# Nanobody interface with a Roadblock/LC7 family protein

The starting design was a 118-residue nanobody (VHH), modelled against a helical face of a Roadblock/LC7 family protein from the TACK group. All structures and binding outcomes here came from computational prediction, and none was measured in an experiment.

Target sequence: MSVTQNVNENEEKLLNMILGEIPSSRVAIICDHEGNILWNSIRDNTTSYLTVDETKESLKRSIESWEKRDVLSEKIGKGKYAIVAYDKIKRITVPLPNNHLLFVSLEGEEFGNIQNIMTIVNWVEENMPL

Starting nanobody sequence: EVQLQESGGGLVQAGGSLRLSCAASGSLSSGYIVGWYRQAPGKQREVVAVIFFRGYIDYVDSVKGRFTISRDNAKNTVYLQMNSLKPEDTAVYYCNVAPLSNPSAQEWGKGTLVTVSS

A model of the two together, with the target as the first chain:
Amino acid sequence: MSVTQNVNENEEKLLNMILGEIPSSRVAIICDHEGNILWNSIRDNTTSYLTVDETKESLKRSIESWEKRDVLSEKIGKGKYAIVAYDKIKRITVPLPNNHLLFVSLEGEEFGNIQNIMTIVNWVEENMPL
Amino acid sequence: EVQLQESGGGLVQAGGSLRLSCAASGSLSSGYIVGWYRQAPGKQREVVAVIFFRGYIDYVDSVKGRFTISRDNAKNTVYLQMNSLKPEDTAVYYCNVAPLSNPSAQEWGKGTLVTVSS
Repeated sequence: MSVTQNVNENEEKLLNMILGEIPSSRVAIICDHEGNILWNSIRDNTTSYLTVDETKESLKRSIESWEKRDVLSEKIGKGKYAIVAYDKIKRITVPLPNNHLLFVSLEGEEFGNIQNIMTIVNWVEENMPL
Repeated sequence: EVQLQESGGGLVQAGGSLRLSCAASGSLSSGYIVGWYRQAPGKQREVVAVIFFRGYIDYVDSVKGRFTISRDNAKNTVYLQMNSLKPEDTAVYYCNVAPLSNPSAQEWGKGTLVTVSS
């Protein structure tokens, strides 16, 4: 095992914690600033609604949107998360401190899972630096 | 507002066992992330074991299979069962609780020393 891989393994743990703690979570992905998928965790027996290419394009759009949101940070503070809700799923994106992007796909109507996701993210950032 | 009291530390020979306890004084009316952390001399504090608010458990790789975190809701107490102890486990062990609603309001115990002799 390469020693240089240890920091990135905390991102994989983050995804596993989200899927383990958030029953409605379907898919969790971390990508780099260019939309390249670095880590991917999928709940057992989950059918993907999107192809790999559709997912990559969606991640790129989210990255571009977050770049534009960051322009306002000096006035209204650092951006925390964004949610796009469809009839079947909610798609949540969270910028990470290491210039990566967390994406989580959720099903169901509950909004409490957003707070729970952010609590897990913040705990990992504090205790298992990314 | 929650106060924590650790107990169960001490000196033990390599291969031995200890059970750490962390008693909480306040009501845990909302979900908490609860965990055990340790700090060895000259090192930064690290997470050892954690129970998340829905019960997901994780361990640092070096203790997997040897340590078990658990909680007793009736006693408001969190435990760390430490088996097959190694000299590398020597550290001050800390209990921590962080409320789901405000994780920055986390509380730390004072710590209990575990020394594992070879």

Numbering runs sequentially along each chain and follows no antibody scheme. The nanobody covered two helical stretches of the target, one including Lys13, Met17 and Glu21, the other Asn116, Thr119, Ile120 and Trp123.

Its Ile33 (CDR1), Val50 (CDR2) and framework residues Tyr37 and Val47 gathered around target Trp123. In CDR2, Phe52 spanned both stretches, the backbone of residues 54 to 56 hydrogen-bonded to target Glu21, and Asp58 formed a salt bridge with target Lys13. Leu100 in CDR3 rested on target Thr119.

Each round made substitutions in the running best and was compared with it.

## CDR1 and CDR2 around Trp123 and Glu21

In round 1, p.Ile33Leu/p.Phe53Met was predicted to diminish binding. Leu33 still lay against target Trp123, but Met53 gave up the phenylalanine's packing on target Asn116 and Ile120 and made only a backbone hydrogen bond to Glu21. The lost packing may have mattered, although neither substitution was tested alone.

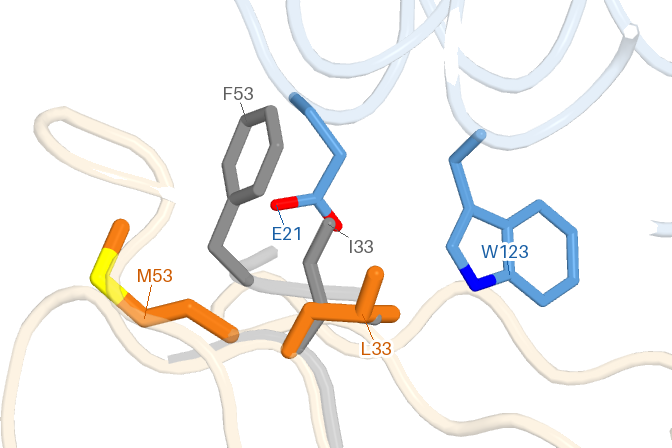
The p.Ile33Leu/p.Phe53Met sites beside target Glu21 and Trp123, with old side chains in gray (laid onto the new pose), new ones in orange and target residues in blue. Here and below, any dashes link polar atoms that lie close in one sampled model; the text counts only contacts that most of the models share.

Round 2 introduced p.Phe52Trp in CDR2, and predicted affinity fell sharply. Phe52 had nestled among target Met17, Glu21, Ile120 and Trp123, whereas the variant could not be placed on the target with confidence. The larger indole was probably hard to accommodate in so enclosed a site.

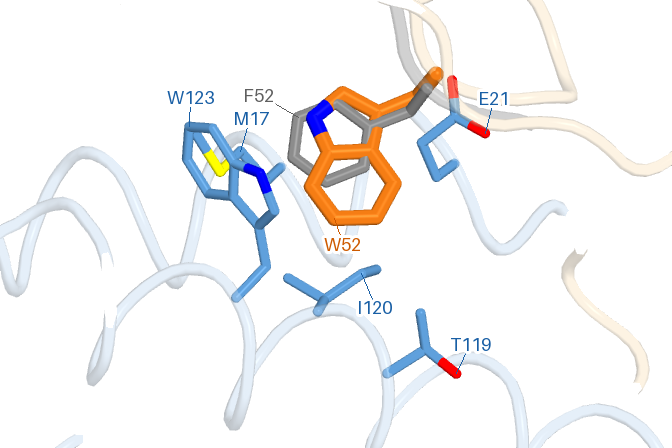
Close-up of p.Phe52Trp with target Met17, Glu21, Thr119, Ile120 and Trp123.

With p.Phe53Tyr in round 3, the modelled interaction got weaker. Like methionine, tyrosine left target Asn116 and Ile120 and kept only a backbone hydrogen bond to Glu21, while binder Tyr37 lost its packing on target Asn127. An aromatic ring alone evidently did not suffice, perhaps because the added hydroxyl was costly to bury near Ile120.

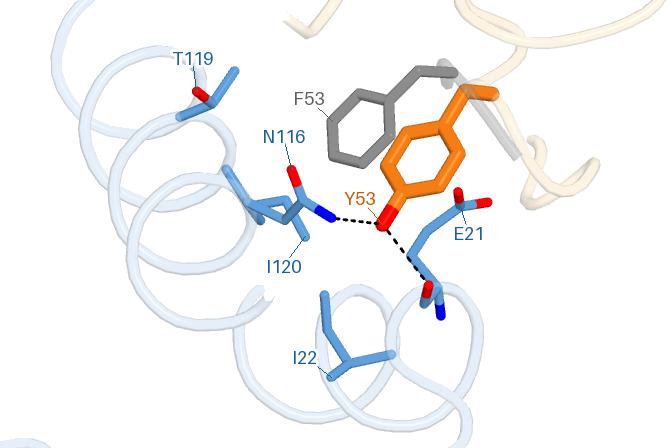
Position 53 after p.Phe53Tyr, near target Glu21, Asn116 and Ile120.

Round 4, p.Ile33Thr, was expected to reduce affinity greatly. No reliable pose emerged. Threonine branches like isoleucine but is smaller and polar, so it probably made a poorer cover for the ring of target Trp123.

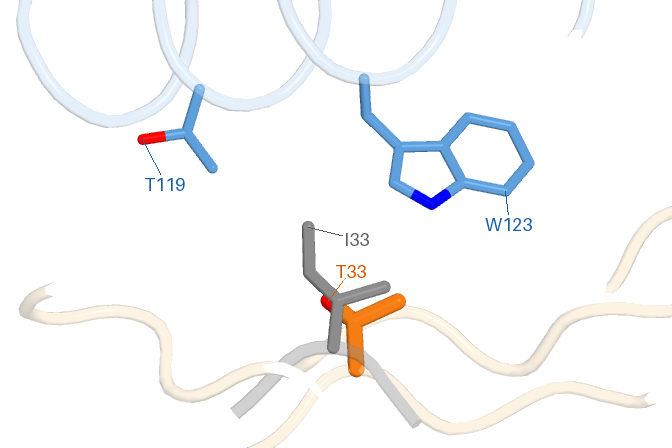
The p.Ile33Thr substitution beside target Thr119 and Trp123.

Predicted affinity also dropped steeply in round 5, with p.Ile33Phe/p.Arg54Asp. Arg54 had lain along target Glu21 and Pro23, and aspartate would bring a negative charge close to that glutamate. Phe33 might also have crowded target Trp123. Without a dependable pose or separate variants, these explanations could not be told apart.

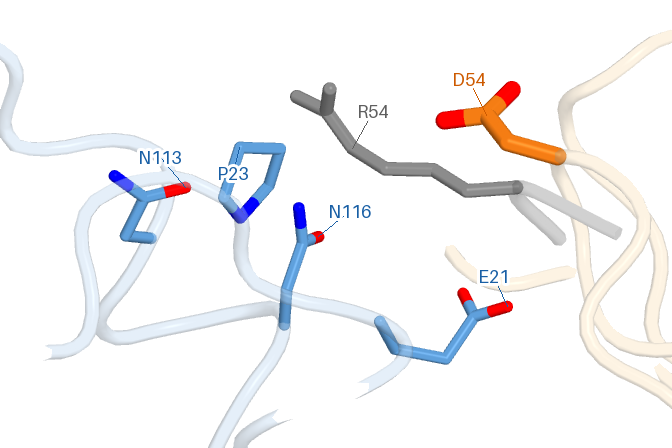
The p.Arg54Asp site, laid onto the earlier design's pose, with target Glu21, Pro23, Asn113 and Asn116.

## The CDR2 turn and its neighbors

Round 6 combined p.Ile33Thr/p.Gly55Ser and gave a much weaker modelled interaction. Ile33 had contacted target Trp123 and the Gly55 backbone had bonded to target Glu21, but the variant's placement was uncertain. Thr33 had already had this effect alone, so little could be learned about serine.

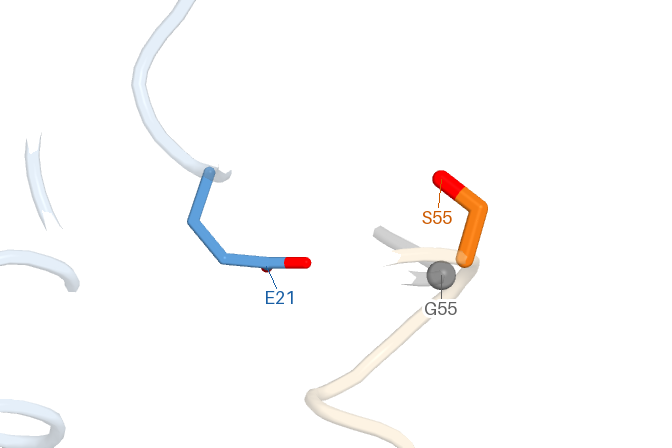
The p.Gly55Ser site next to target Glu21, laid onto the earlier design's pose.

In round 7, p.Ile33Gly/p.Gly55Ile was predicted to diminish binding severely. Again there was no trustworthy pose. The pair removed a side chain from target Trp123 and put a branched one into the turn beside target Glu21, and either change could have been responsible.

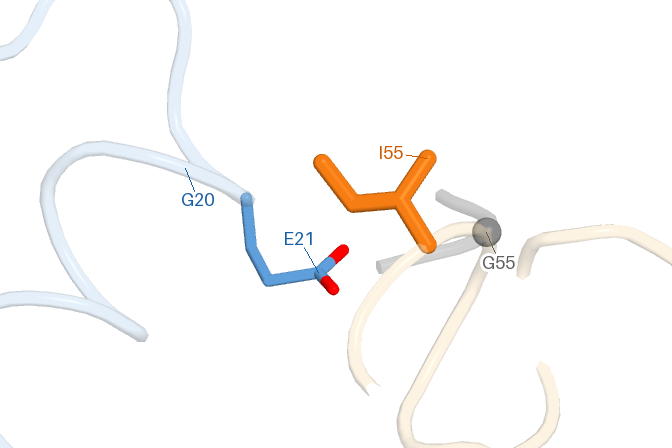
Close-up of p.Gly55Ile with target Gly20 and Glu21.

Round 8 tested p.Gly55Arg alone, and predicted affinity fell. Arg55 kept the backbone hydrogen bond to target Glu21 but formed no salt bridge with it. Binder Tyr56 lost contact with target Gly20, as did binder Asp58 with target Met17, suggesting that a side chain here shifted the adjoining strand.

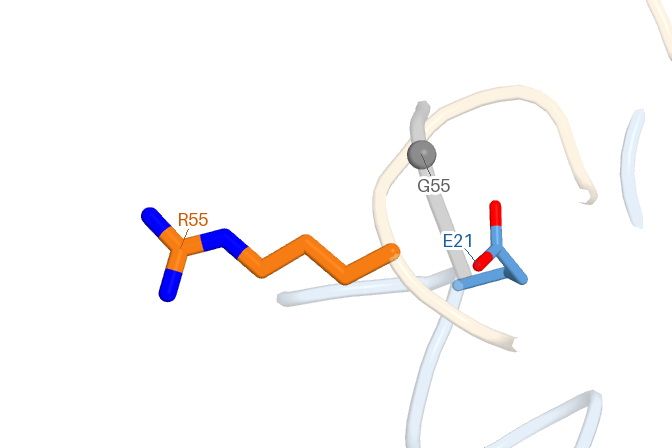
The p.Gly55Arg substitution beside target Glu21.

The p.Phe52Ala substitution of round 9 was expected to reduce affinity substantially. The complex could no longer be modelled with confidence. A methyl group could hardly fill the space between target Met17, Glu21, Ile120 and Trp123. Together with round 2, this pointed to a site closely matched to phenylalanine.

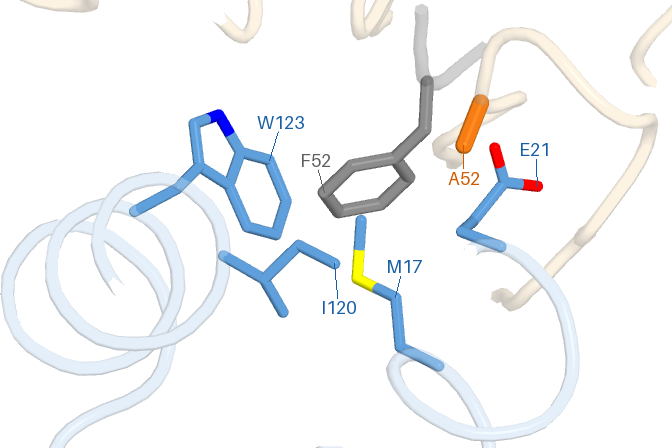
Position 52 after p.Phe52Ala, among target Met17, Glu21, Ile120 and Trp123.

Round 10 made p.Gly55Met, and the modelled interaction got far weaker. With no settled pose, the fate of the bond to target Glu21 was unknown. Glycine can adopt backbone angles that strain other residues, which may be why both lone replacements did poorly. The contacts did not explain why methionine fared worse than arginine.

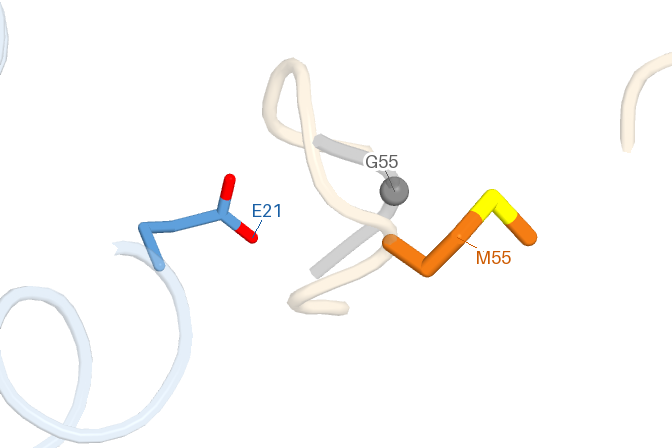
Close-up of p.Gly55Met and target Glu21.

## CDR3 and the strands flanking the CDR2 turn

In round 11, p.Leu100Ile was predicted to boost binding. Ile100 preserved the packing on target Thr119 and added a backbone hydrogen bond to it. Branching closer to the main chain may have helped position CDR3 against the helix. This variant became the running best.

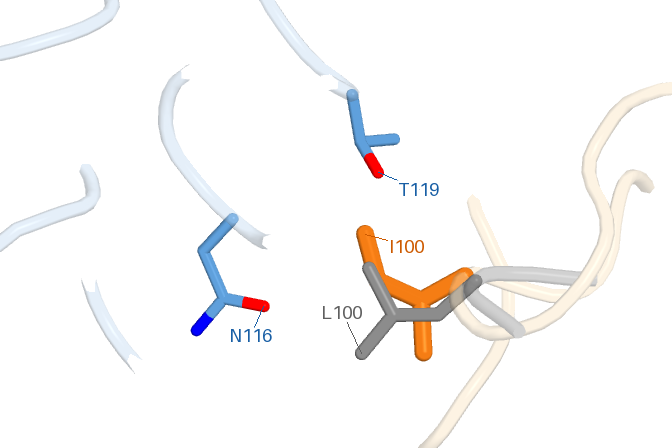
The p.Leu100Ile substitution with target Asn116 and Thr119.

Predicted affinity fell in round 12 with p.Tyr56Leu. The tyrosine had stretched across target Asn16, Met17, Gly20 and Glu21. Leucine kept Met17, Glu21 and the backbone hydrogen bond but missed Asn16 and Gly20, so a broad, flat ring seemed better suited to this surface. A new backbone bond from binder Ser101 to target Gln115 apparently did not compensate.

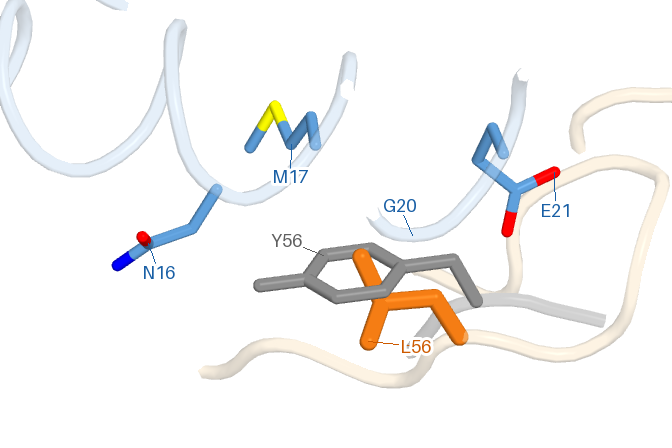
Position 56 after p.Tyr56Leu, against target Asn16, Met17, Gly20 and Glu21.

Round 13 paired p.Phe52Trp/p.Tyr56Leu and was expected to reduce affinity greatly. This time Trp52 could be placed, and it touched the same target residues as phenylalanine, while Leu56 again covered less than tyrosine. However, binder Ile33 came away from target Trp123, and binder Phe53 from target Asn116 and Glu21. The drop exceeded that for Leu56 alone, consistent with the indole displacing its neighbors.

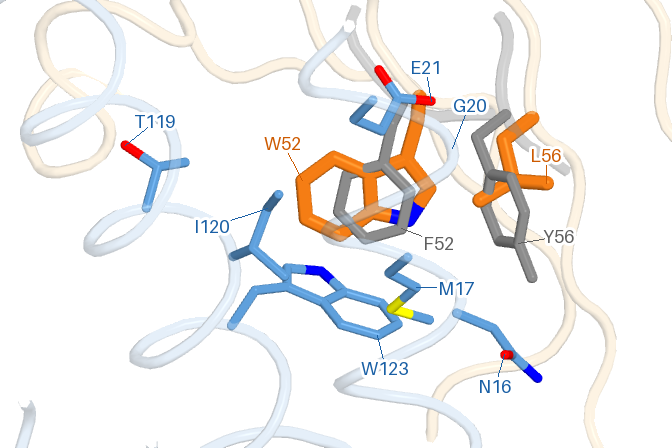
The p.Phe52Trp/p.Tyr56Leu pair with target Asn16, Met17, Gly20, Glu21, Ile120 and Trp123.

With p.Asp58Tyr in round 14, the modelled interaction got stronger. Tyr58 gave up the salt bridge to target Lys13 but still packed against that residue and Met17, and it now reached target Met128. Binder Tyr59 lost its backbone bond to Lys13, while binder Lys64 no longer sat close to that like charge. Covering methionine and the lysine's hydrocarbon stem was probably worth more than the ion pair. Tyr58 joined Ile100 in the running best.

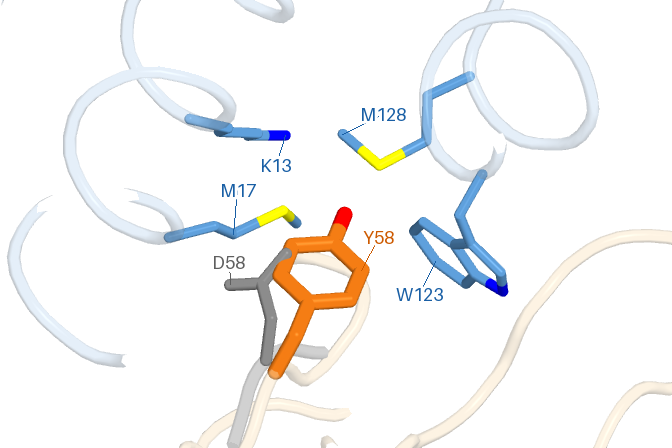
Close-up of p.Asp58Tyr with target Lys13, Met17, Trp123 and Met128.

Round 15 brought p.Ala98Leu/p.Ile100Leu, and predicted affinity rose. Ala98 had made no consistent contact, whereas Leu98 lay against target Thr119 and Trp123. The restored Leu100 extended beyond Thr119 to target Glu21, Asn116 and Ile120, with a backbone bond to Thr119, and binder Ser101 bonded through its backbone to Asn116.

Meanwhile binder Phe53 left target Asn116 and Ile120, and binder Phe52 left Trp123, so CDR3 appeared to take over surface from CDR2. Leucine at 100 had earlier trailed isoleucine, which suggests that its value depended on its surroundings, but neither substitution was isolated here. Both were carried into the running best.

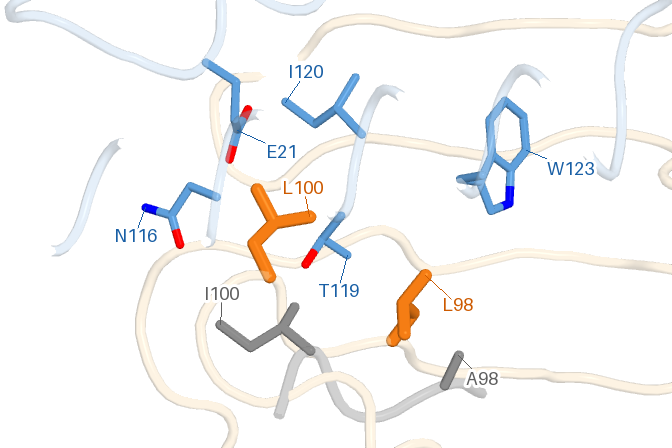
The p.Ala98Leu/p.Ile100Leu pair with target Glu21, Asn116, Thr119, Ile120 and Trp123.

In round 16, p.Tyr56Phe/p.Leu100Phe was predicted to diminish binding. Phe56 stayed on target Asn16 and Met17 and gained a backbone bond to Glu21, while Phe100 kept all of the leucine's partners. The contacts therefore did not account for the decline. The missing hydroxyl or the extra bulk in CDR3 could have contributed.

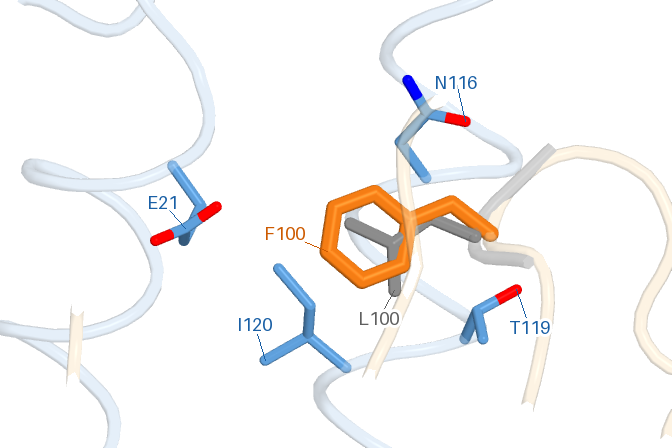
Position 100 after p.Leu100Phe, near target Glu21, Asn116, Thr119 and Ile120.

Round 17, p.Val50Tyr, produced a large fall in predicted affinity. Tyr50 still touched target Trp123, but binder Tyr37 switched its hydrogen bond from Trp123 to target Asn127. Binder Tyr56 also lost target Asn16, and binder Tyr58 lost target Lys13. The large ring probably wedged into space that suited valine and disturbed the surrounding contacts.

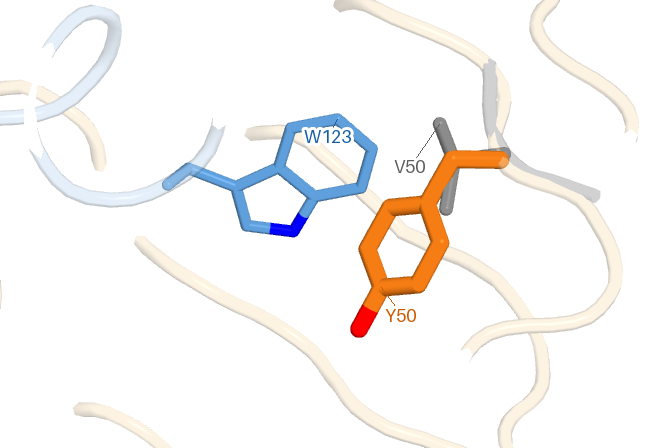
The p.Val50Tyr substitution beside target Trp123.

## The resulting complex

The best design overall was that of round 15. Since position 100 had returned to leucine, it differed from the start only by p.Asp58Tyr/p.Ala98Leu. Its predicted binding was much stronger than that of the starting design, and its interface was modelled with confidence.

Final nanobody sequence: EVQLQESGGGLVQAGGSLRLSCAASGSLSSGYIVGWYRQAPGKQREVVAVIFFRGYIYYVDSVKGRFTISRDNAKNTVYLQMNSLKPEDTAVYYCNVLPLSNPSAQEWGKGTLVTVSS

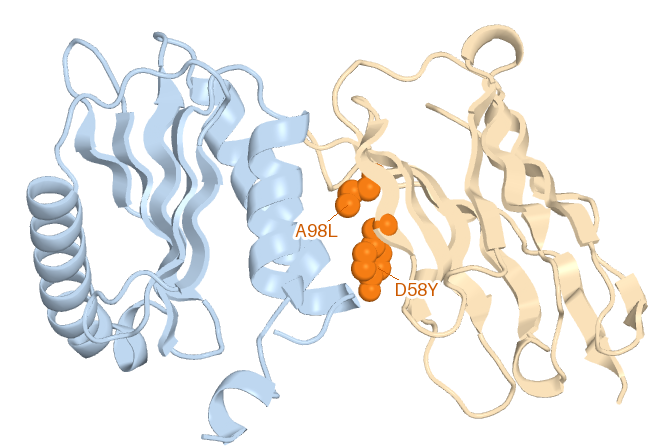
The whole final complex, with the target in pale blue, the binder in pale orange and side chains that differ from the start as orange spheres.

## What the target wants from a binder

The predictions favored a close-fitting, largely nonpolar surround for target Trp123. Binder Ile33, Val47, Val50 and Leu98 supplied aliphatic packing, and Tyr37 added a hydrogen bond. Along target Asn116, Thr119 and Ile120, they favored a medium-sized aliphatic residue at binder position 100 with CDR3 backbone hydrogen bonds, and leucines at 98 and 100 did best as a pair.

Around target Met17, they favored aromatics of particular sizes: phenylalanine at 52 between the helices, tyrosine at 56 along the surface, and tyrosine over aspartate at 58, reaching from target Lys13 to Met128. Near target Glu21, they favored keeping the binder's Phe53, Arg54 and Gly55, although Arg54 was never changed alone.

The changes to avoid, on these predictions, were threonine at 33, a bulky ring at 50, a much smaller or larger residue at 52, tyrosine at 53, a long side chain at 55 and leucine at 56.